# Side-chain swaps in a nanobody against a Nitrospinota phosphoribosyltransferase

Target phosphoribosyltransferase: MFSRIMKKGNFVLSSGVKSSYTYEYGDLSDAMNEAYCEMLLKKLLVWQKQHGKFSVVVGCETEGIRIGHQLSKLMNLPFYIMPKKRLDYAQIAASPHSAETHWLIVDDIVTTGHSFIRAVDYLEVEEKPETITFACMIKRNPANLDYSAVQGDPEKEQLMVPDERMDFIDKRLVALYSEE

Starting nanobody: EVQLVESGGGVVQPGGSLRLSCAASGFTFRIYNMYWYRQAAGIERELIASIDLLGDTYYVDSVKGRFTISRDNSENTMYLQMNSLRAEDTGLYYCAKRGFKSDEPTGKLNWYDYWGQGTLVTVSS

A model of the two together, with the target as the first chain:
């Protein structure tokens, strides 16, 4: 489905995990992004019938912004940006209001789950939504990643998303395309 | 059962230093964010510092540059190094664990806060 934006090479992800390829979702035109957002929307509408309606869309910086903004327009929902870093509380001034209790958190690619974990960490301090749902265009298969540079290094292993956190994300994730 | 035990409080002169500890048990410490709160007389508890599961730290402006939060996952212990202490730092210091459980059938989140007993810090001449 996304083979046109796949780039082969030697890539190191922010977690230190290696991959022989990556996806460049930002290379898609706005028209292609709109088309994929309509396809993802169909899955999200099915999700809502089973699990309840969303009340706000949150786009993860950077690549989740375009996707989240388009979905927020299609769903007629408020839109907020989740920044990459949570350095202090002054950076959360643009966060959703507490009356918006059903969050849809969106990114382009889910690989190790760091962007979604940062979003969850924000919610523990500032907001306490009733539900969280995650969405992405591409869910990477963890079996296609190279953990050799991280395994056996205690400092690097503590930077990886724990299995319990990934289980929560996986149970609440709507992906347009999941790698086999 | 979740237990958080603060220690290291005491009396110190202005400009002095103290190191607080929070010993944790009853949960998998390394995968949870940890928090320091303080409570001065007549005031609600206020968050002063946090450290997430990835090691990133957050401080309120009043303590930034003076206080340092850290954790030792092998000892299930969180620390607060407090330097350049001021009279307004006097209060009861609590460590906290926050989190949620998901109700599987509904996906509803139940948010939980756990607190220690607190350790008293007094800054006086």
């Amino acid at each position: 489905m996304f083979s046109r934006i796949m780039k082969k090479g030697n890539f190191v992800l922010s977690s230190g995990v290696k991959s022989s390829y990556t996806y460049e979702y930002g290379d898609l035109s706005d028209a292609m992004n709109e088309a994929y957002c309509e396809m993802l929307l169909k899955k999200l509408l099915v999700w809502q019938k089973q699990h309840g309606k969303f009340s706000v869309v949150v786009g993860c910086e950077t690549e989740g912004i375009r996707i989240g903004h388009q979905l927020s327009k299609l769903m007629n929902l408020p839109f907020y940006i989740m920044p990459k870093k949570r350095l202090d509380y002054a950076q959360i001034a643009a966060s959703p209001h507490s009356a918006e209790t059903h969050w849809l958190i969106v990114d382009d690619i889910v690989t190790t789950g760091h962007s979604f974990i940062r979003a969850v960490d924000y919610l523990e301090v500032e907001e306490k939504p009733e539900t969280i749902t995650f969405a992405c265009m591409i869910k990477r298969n963890p079996a296609n990643l190279d953990y050799s540079a991280v395994q056996g290094d205690p400092e690097k292993e503590q930077l990886m998303v724990p299995d319990e956190r990934m289980d929560f994300i996986d149970k609440r994730l709507v992906a347009l395309y999941s790698e086999e | 059962e979740v237990q958080l035990v603060e220690s290291g409080g005491g009396v110190v002169q202005p400009g002095g230093s103290l190191r607080l500890s929070c010993a944790a048990s009853g949960f998998t410490f390394r995968i949870y964010n940890m928090y320091w709160y303080r409570q001065a007389a007549g005031i609600e508890r206020e968050l002063i510092a946090s450290i997430d599961l990835l090691g990133d730290t957050y401080y309120v402006d009043s303590v930034k540059g003076r206080f340092t939060i850290s954790r030792d996952n092998s000892e299930n212990t969180m620390y607060l190094q407090m330097n350049s202490l001021r009279a307004e730092d006097t209060g009861l210091y609590y460590c906290a664990k926050r989190g949620f459980k998901s109700d599987e059938p509904t996906g509803k989140l139940n948010w939980y806060d756990y607190w220690g007993q607190g350790t008293l810090v007094t800054v006086s001449s």

The site includes the target helix from His114 to Val125, the loop and strand from Lys128 to Ile132, and a largely helical stretch from Pro162 to Arg172. It presents both charged and hydrophobic side chains to the nanobody's binding loops, CDR1, CDR2 and CDR3. Numbering is sequential along each chain and follows no antibody scheme.

All structures and binding effects here are computed, and confirming them would take experiments. Each trial makes a swap in the parent sequence, meaning the best design so far.

## CDR3 along the target's loop and strand

Q: What does G107A do in CDR3?

A: Computed binding is about unchanged, and the swap is not kept. The binder's Gly107 only grazes target Glu130, Thr131 and Arg172, and alanine just brushes the first two. The added methyl group seems to find room but little to grip.

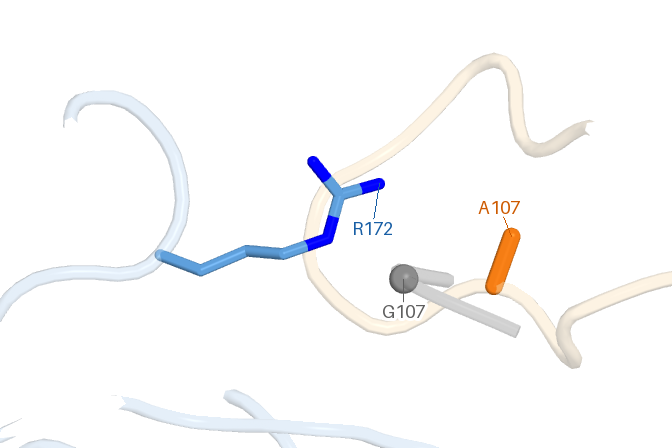
G107A near target Arg172, with the old side chain gray, the new one orange and target residues blue. Only one of the repeated predictions is pictured each time, with dashes for its possible hydrogen bonds; some don't hold up in repeat predictions, and the text doesn't count them.

Q: How does L109K, further along CDR3, fare?

A: It is a predicted loss, so leucine stays. The binder's Leu109 rests against target Glu130, Thr131, Ile132 and Phe168 and shares a backbone hydrogen bond with Glu130. The lysine variant cannot be placed reliably, but a charge probably suits this partly hydrophobic patch poorly.

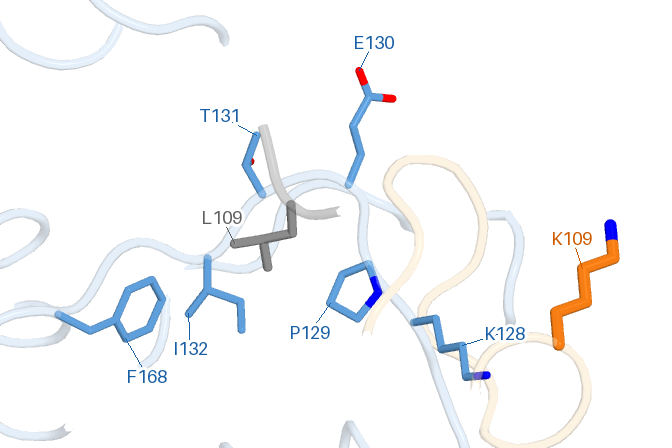
L109K laid onto the parent's pose, with target Lys128 through Ile132 and Phe168.

Q: What follows from K108R, between those two positions?

A: Predicted affinity holds about steady, and lysine remains. Both side chains lie against target Glu130, and arginine adds a salt bridge to it. Surface charge pairs compete with water, which may explain why this one brings no clear benefit.

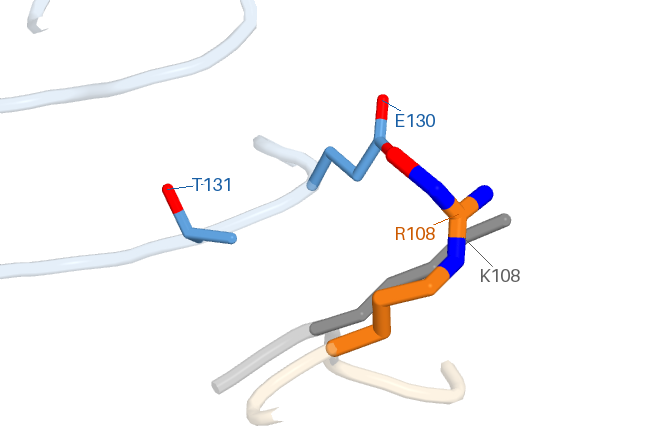
K108R beside target Glu130 and Thr131.

## CDR1 near target Pro162 and Glu164

Q: What happens with I31S in CDR1?

A: Computed binding goes up, and Ser31 enters the parent sequence. Isoleucine sits against target Pro162 and Glu164. Serine keeps the Glu164 contact, hydrogen-bonds to it and adds a backbone hydrogen bond with target Arg165. Elsewhere, binder Arg30 hydrogen-bonds to the backbone of target Met160, and binder Asp52 forms a salt bridge with target Arg86. A small polar residue may let the loop settle more closely against this charged surface.

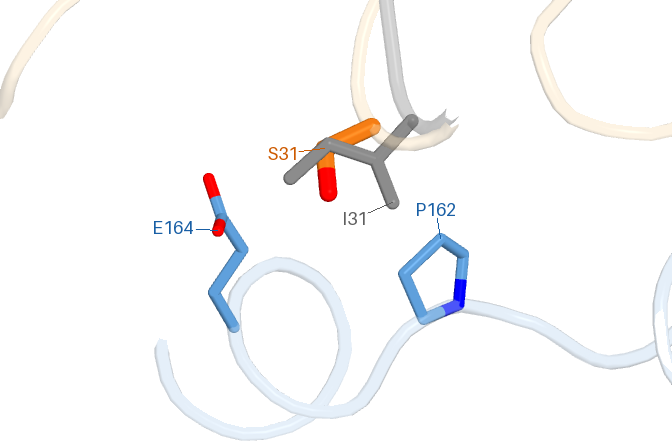
I31S with target Pro162 and Glu164.

## CDR3 across the target's helices

Q: How does the CDR3 swap W111D turn out?

A: Predicted affinity falls sharply, and the swap is dropped. The binder's Trp111 spreads over target Leu123, Glu124, Lys128 and Pro129, hydrogen-bonding to the backbone of the latter two. The variant yields no dependable structure, though aspartate presumably gives up that broad contact and brings a negative charge near Glu124.

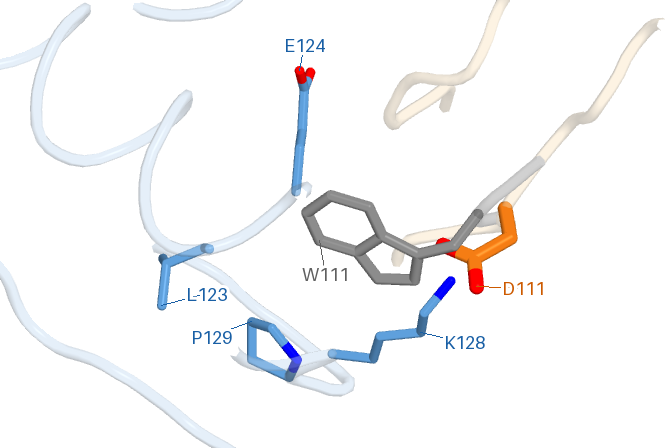
W111D among target Leu123, Glu124, Lys128 and Pro129.

Q: What comes of G107K, which puts a long, charged side chain in CDR3?

A: There is little predicted change, so glycine stays. Lysine merely skims target Glu130 and Thr131, while some contacts elsewhere form and others break. Its flexible chain can probably turn toward water.

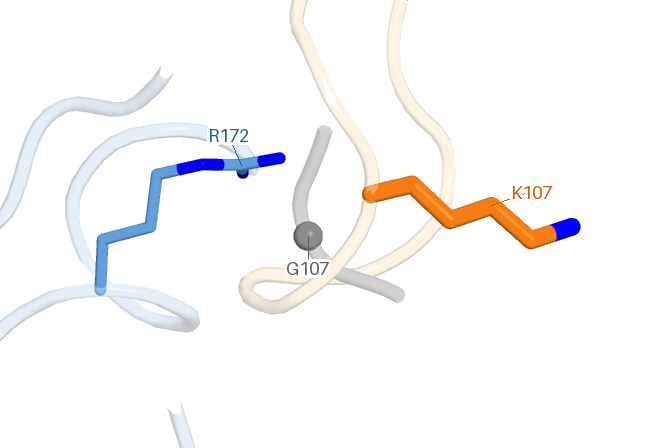
G107K near target Arg172.

Q: What is the effect of S102Y, earlier in CDR3?

A: This trial gives a large predicted gain, and Tyr102 is carried forward. Serine touches only target Phe168, whereas tyrosine lies against Phe168, Lys171 and Arg172. An aromatic ring can cover both another ring and the long carbon stems of basic residues, which likely explains the result. Binder Tyr35 and Arg98 also gain packing against target Glu124, although binder Ser31 loses its hydrogen bond to target Glu164.

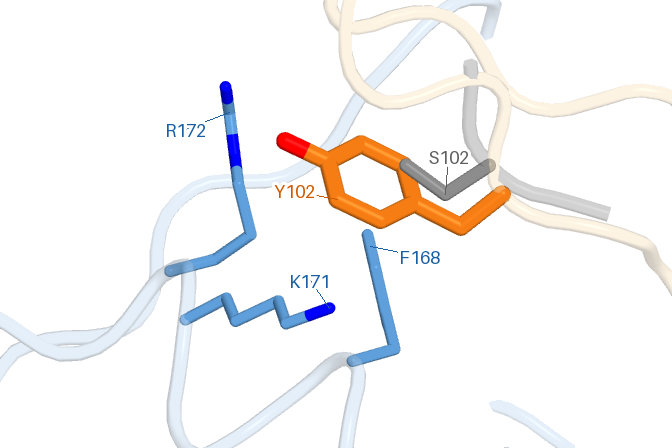
S102Y with target Phe168, Lys171 and Arg172.

Q: What does a nearby aromatic swap, E104W, do?

A: It is predicted to diminish binding and is set aside. The binder's Glu104 lies along target Lys171 and forms a salt bridge with it. Tryptophan touches Lys171 and Arg172 but cannot pair charges, and binder Tyr102 loses its own Arg172 contact. The added bulk apparently does not repay those losses.

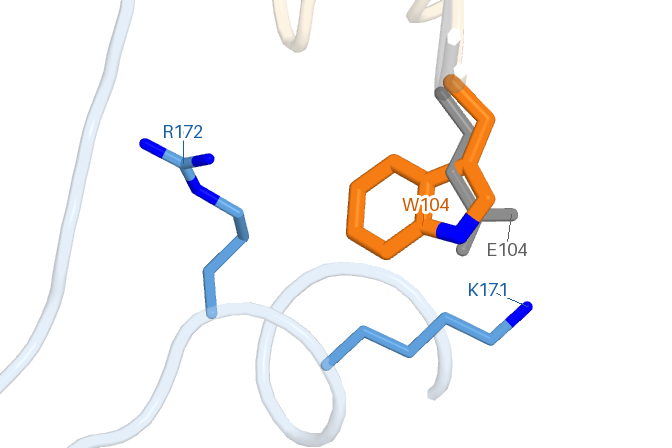
E104W beside target Lys171 and Arg172.

Q: How does W111L, which keeps this CDR3 position hydrophobic, compare with the parent sequence?

A: Computed binding goes down steeply, so tryptophan is retained. The variant's placement is too uncertain to show what becomes of the contacts with target Leu123, Glu124, Lys128 and Pro129. Together with W111D, this suggests that the site needs tryptophan's wide ring, its hydrogen-bond donor, or both.

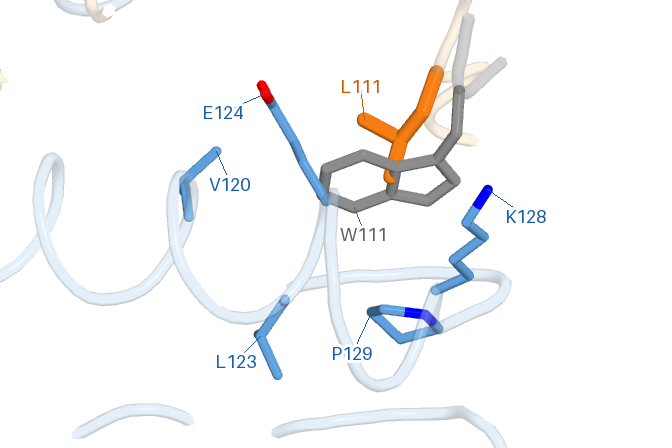
W111L with target Val120, Leu123, Glu124, Lys128 and Pro129.

Q: What does K108R do now that the parent sequence carries I31S/S102Y?

A: Predicted affinity is again about level, and the swap is not adopted. Here the binder's Lys108 already touches target Glu130 and forms a salt bridge with it. Arginine does the same, so the two appear interchangeable.

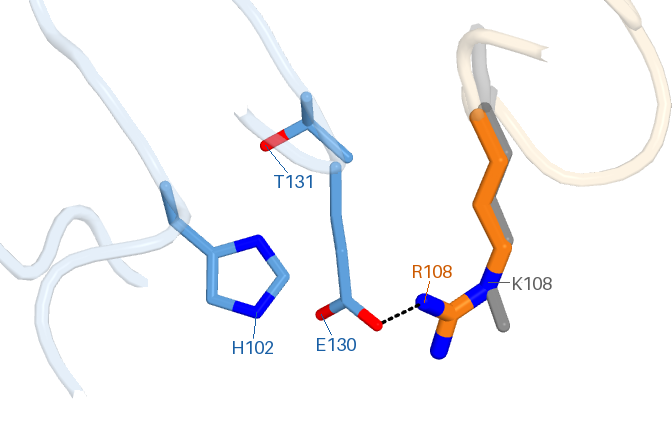
K108R with target His102, Glu130 and Thr131.

## CDR1 near target Asp121 and Glu124

Q: What results from N33S in CDR1?

A: The swap is predicted to boost binding and joins the parent sequence. By this stage, binder Asn33 has only glancing contact with target Asp121, Tyr122 and Glu124. Serine nestles against Asp121 and hydrogen-bonds to it and to target Arg86, while binder Tyr35 gains a hydrogen bond to the Asp121 backbone. The benefit could come from the easier fit of a smaller residue and need not depend on the new bonds.

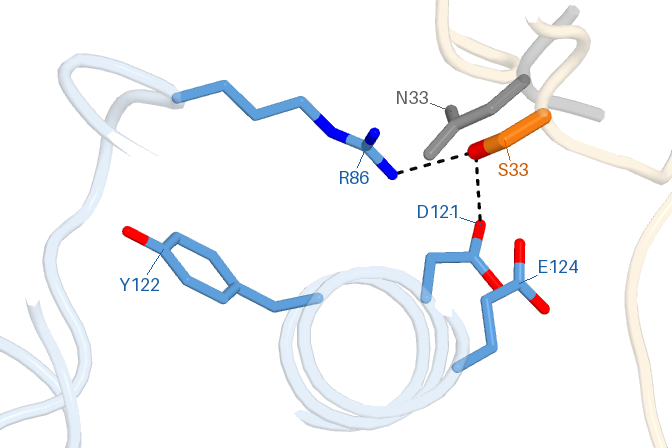
N33S among target Arg86, Asp121, Tyr122 and Glu124.

Q: How does the neighboring swap Y32D fare?

A: It brings a large predicted loss, and tyrosine stays. The binder's Tyr32 leans on target Arg165. Aspartate forms a salt bridge with that arginine but also sits close to target Asp121 and Glu124, and binder Tyr35 loses its hydrogen bond to Glu124. Repulsion from the acidic helix probably outweighs the new charge pair.

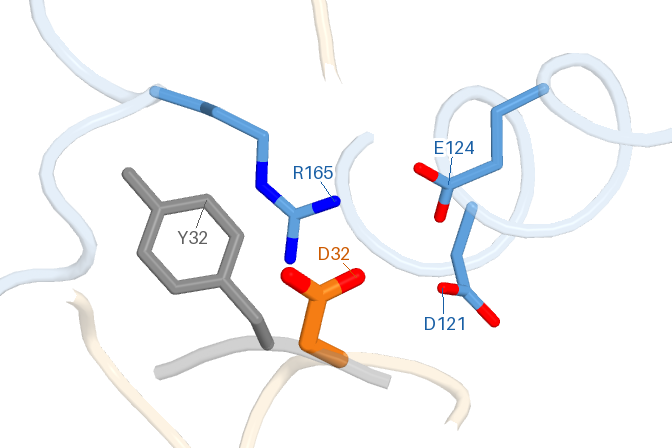
Y32D with target Asp121, Glu124 and Arg165.

Q: What happens when S33G removes a CDR1 side chain?

A: Computed binding scarcely moves, and serine remains. Glycine gives up the hydrogen bonds to target Arg86 and Asp121 and makes no lasting contact, while binder Leu53 and Leu54 gain contacts with target Pro162 and Arg118, respectively. Since glycine matches serine, small size seems to matter more here than the hydroxyl group.

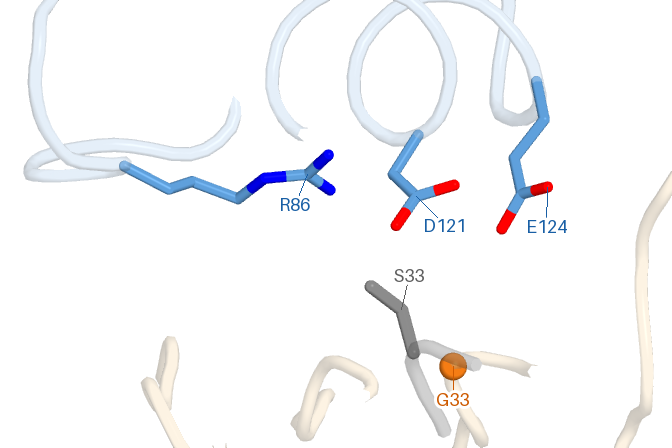
S33G near target Arg86, Asp121 and Glu124.

## CDR3 near target Lys171 and Thr131

Q: What is the outcome of E104D, which shortens an acidic side chain in CDR3?

A: Predicted affinity falls, so glutamate is kept. Aspartate preserves the salt bridge with target Lys171 but no longer packs along it, and binder Gly107 loses a backbone hydrogen bond to target Thr131. Read alongside E104W, this trial suggests that both charge and reach matter.

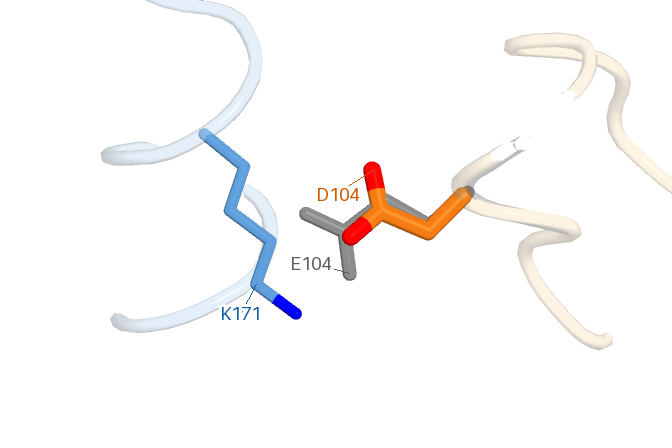
E104D beside target Lys171.

Q: What does the aromatic swap G107F do in CDR3?

A: Computed binding goes down, and the parent sequence stands. Phenylalanine reaches target Trp47, His51 and Arg172, but glycine's backbone hydrogen bond to target Thr131 disappears. Binder Tyr102 and Glu104 also lose their packing against target Lys171. Alanine and lysine are tolerated in earlier parents, so the rigid ring may be displacing the loop.

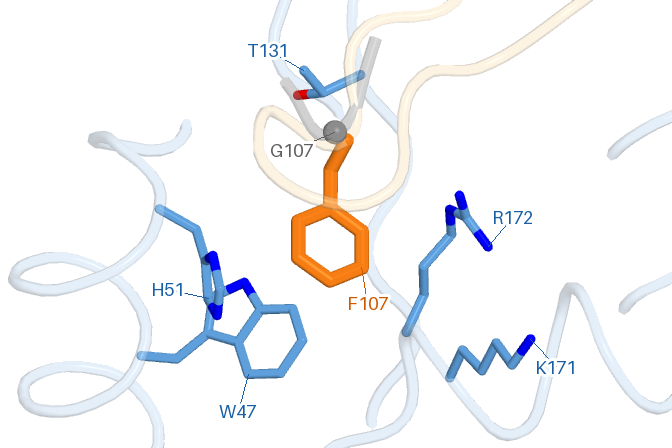
G107F with target Trp47, His51, Thr131, Lys171 and Arg172.

## The whole interface

The best design carries I31S/N33S/S102Y. It shows a large predicted gain over the starting nanobody, and its interface is modelled with confidence.

Final sequence: EVQLVESGGGVVQPGGSLRLSCAASGFTFRSYSMYWYRQAAGIERELIASIDLLGDTYYVDSVKGRFTISRDNSENTMYLQMNSLRAEDTGLYYCAKRGFKYDEPTGKLNWYDYWGQGTLVTVSS

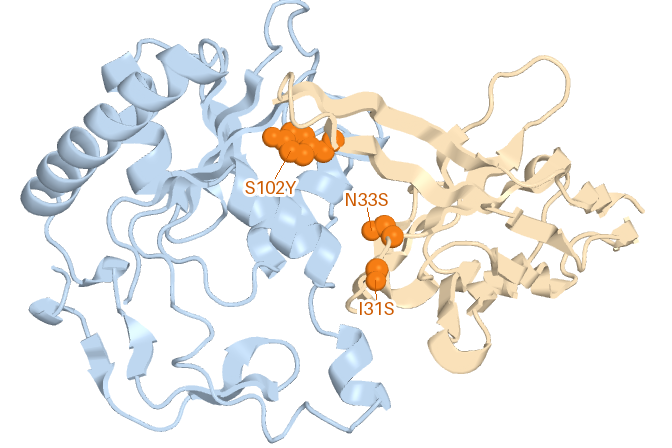
The final complex, with the target pale blue, the binder pale orange and side chains that differ from the start as orange spheres.

The predictions favor a CDR3 built around broad hydrophobic contacts. That means tryptophan at binder position 111 against target Glu124, Lys128 and Pro129, leucine at 109 against target Ile132 and Phe168, and tyrosine at 102 across target Phe168, Lys171 and Arg172. Glutamate at 104 appears to supply both the charge and the length that target Lys171 calls for.

In CDR1, they favor serine at 31, tyrosine at 32 against target Arg165, and a small residue, serine or glycine, at 33. There is also some freedom in CDR3, where lysine and arginine serve alike at 108, and alanine or lysine at 107 offers no clear advantage over glycine.

The predictions argue against shrinking binder Trp111, putting lysine at 109, replacing Glu104 with a shorter acid or a bulky ring, and placing phenylalanine at 107. They also disfavor aspartate at 32, where a new salt bridge comes with like charges close by on the target's helix.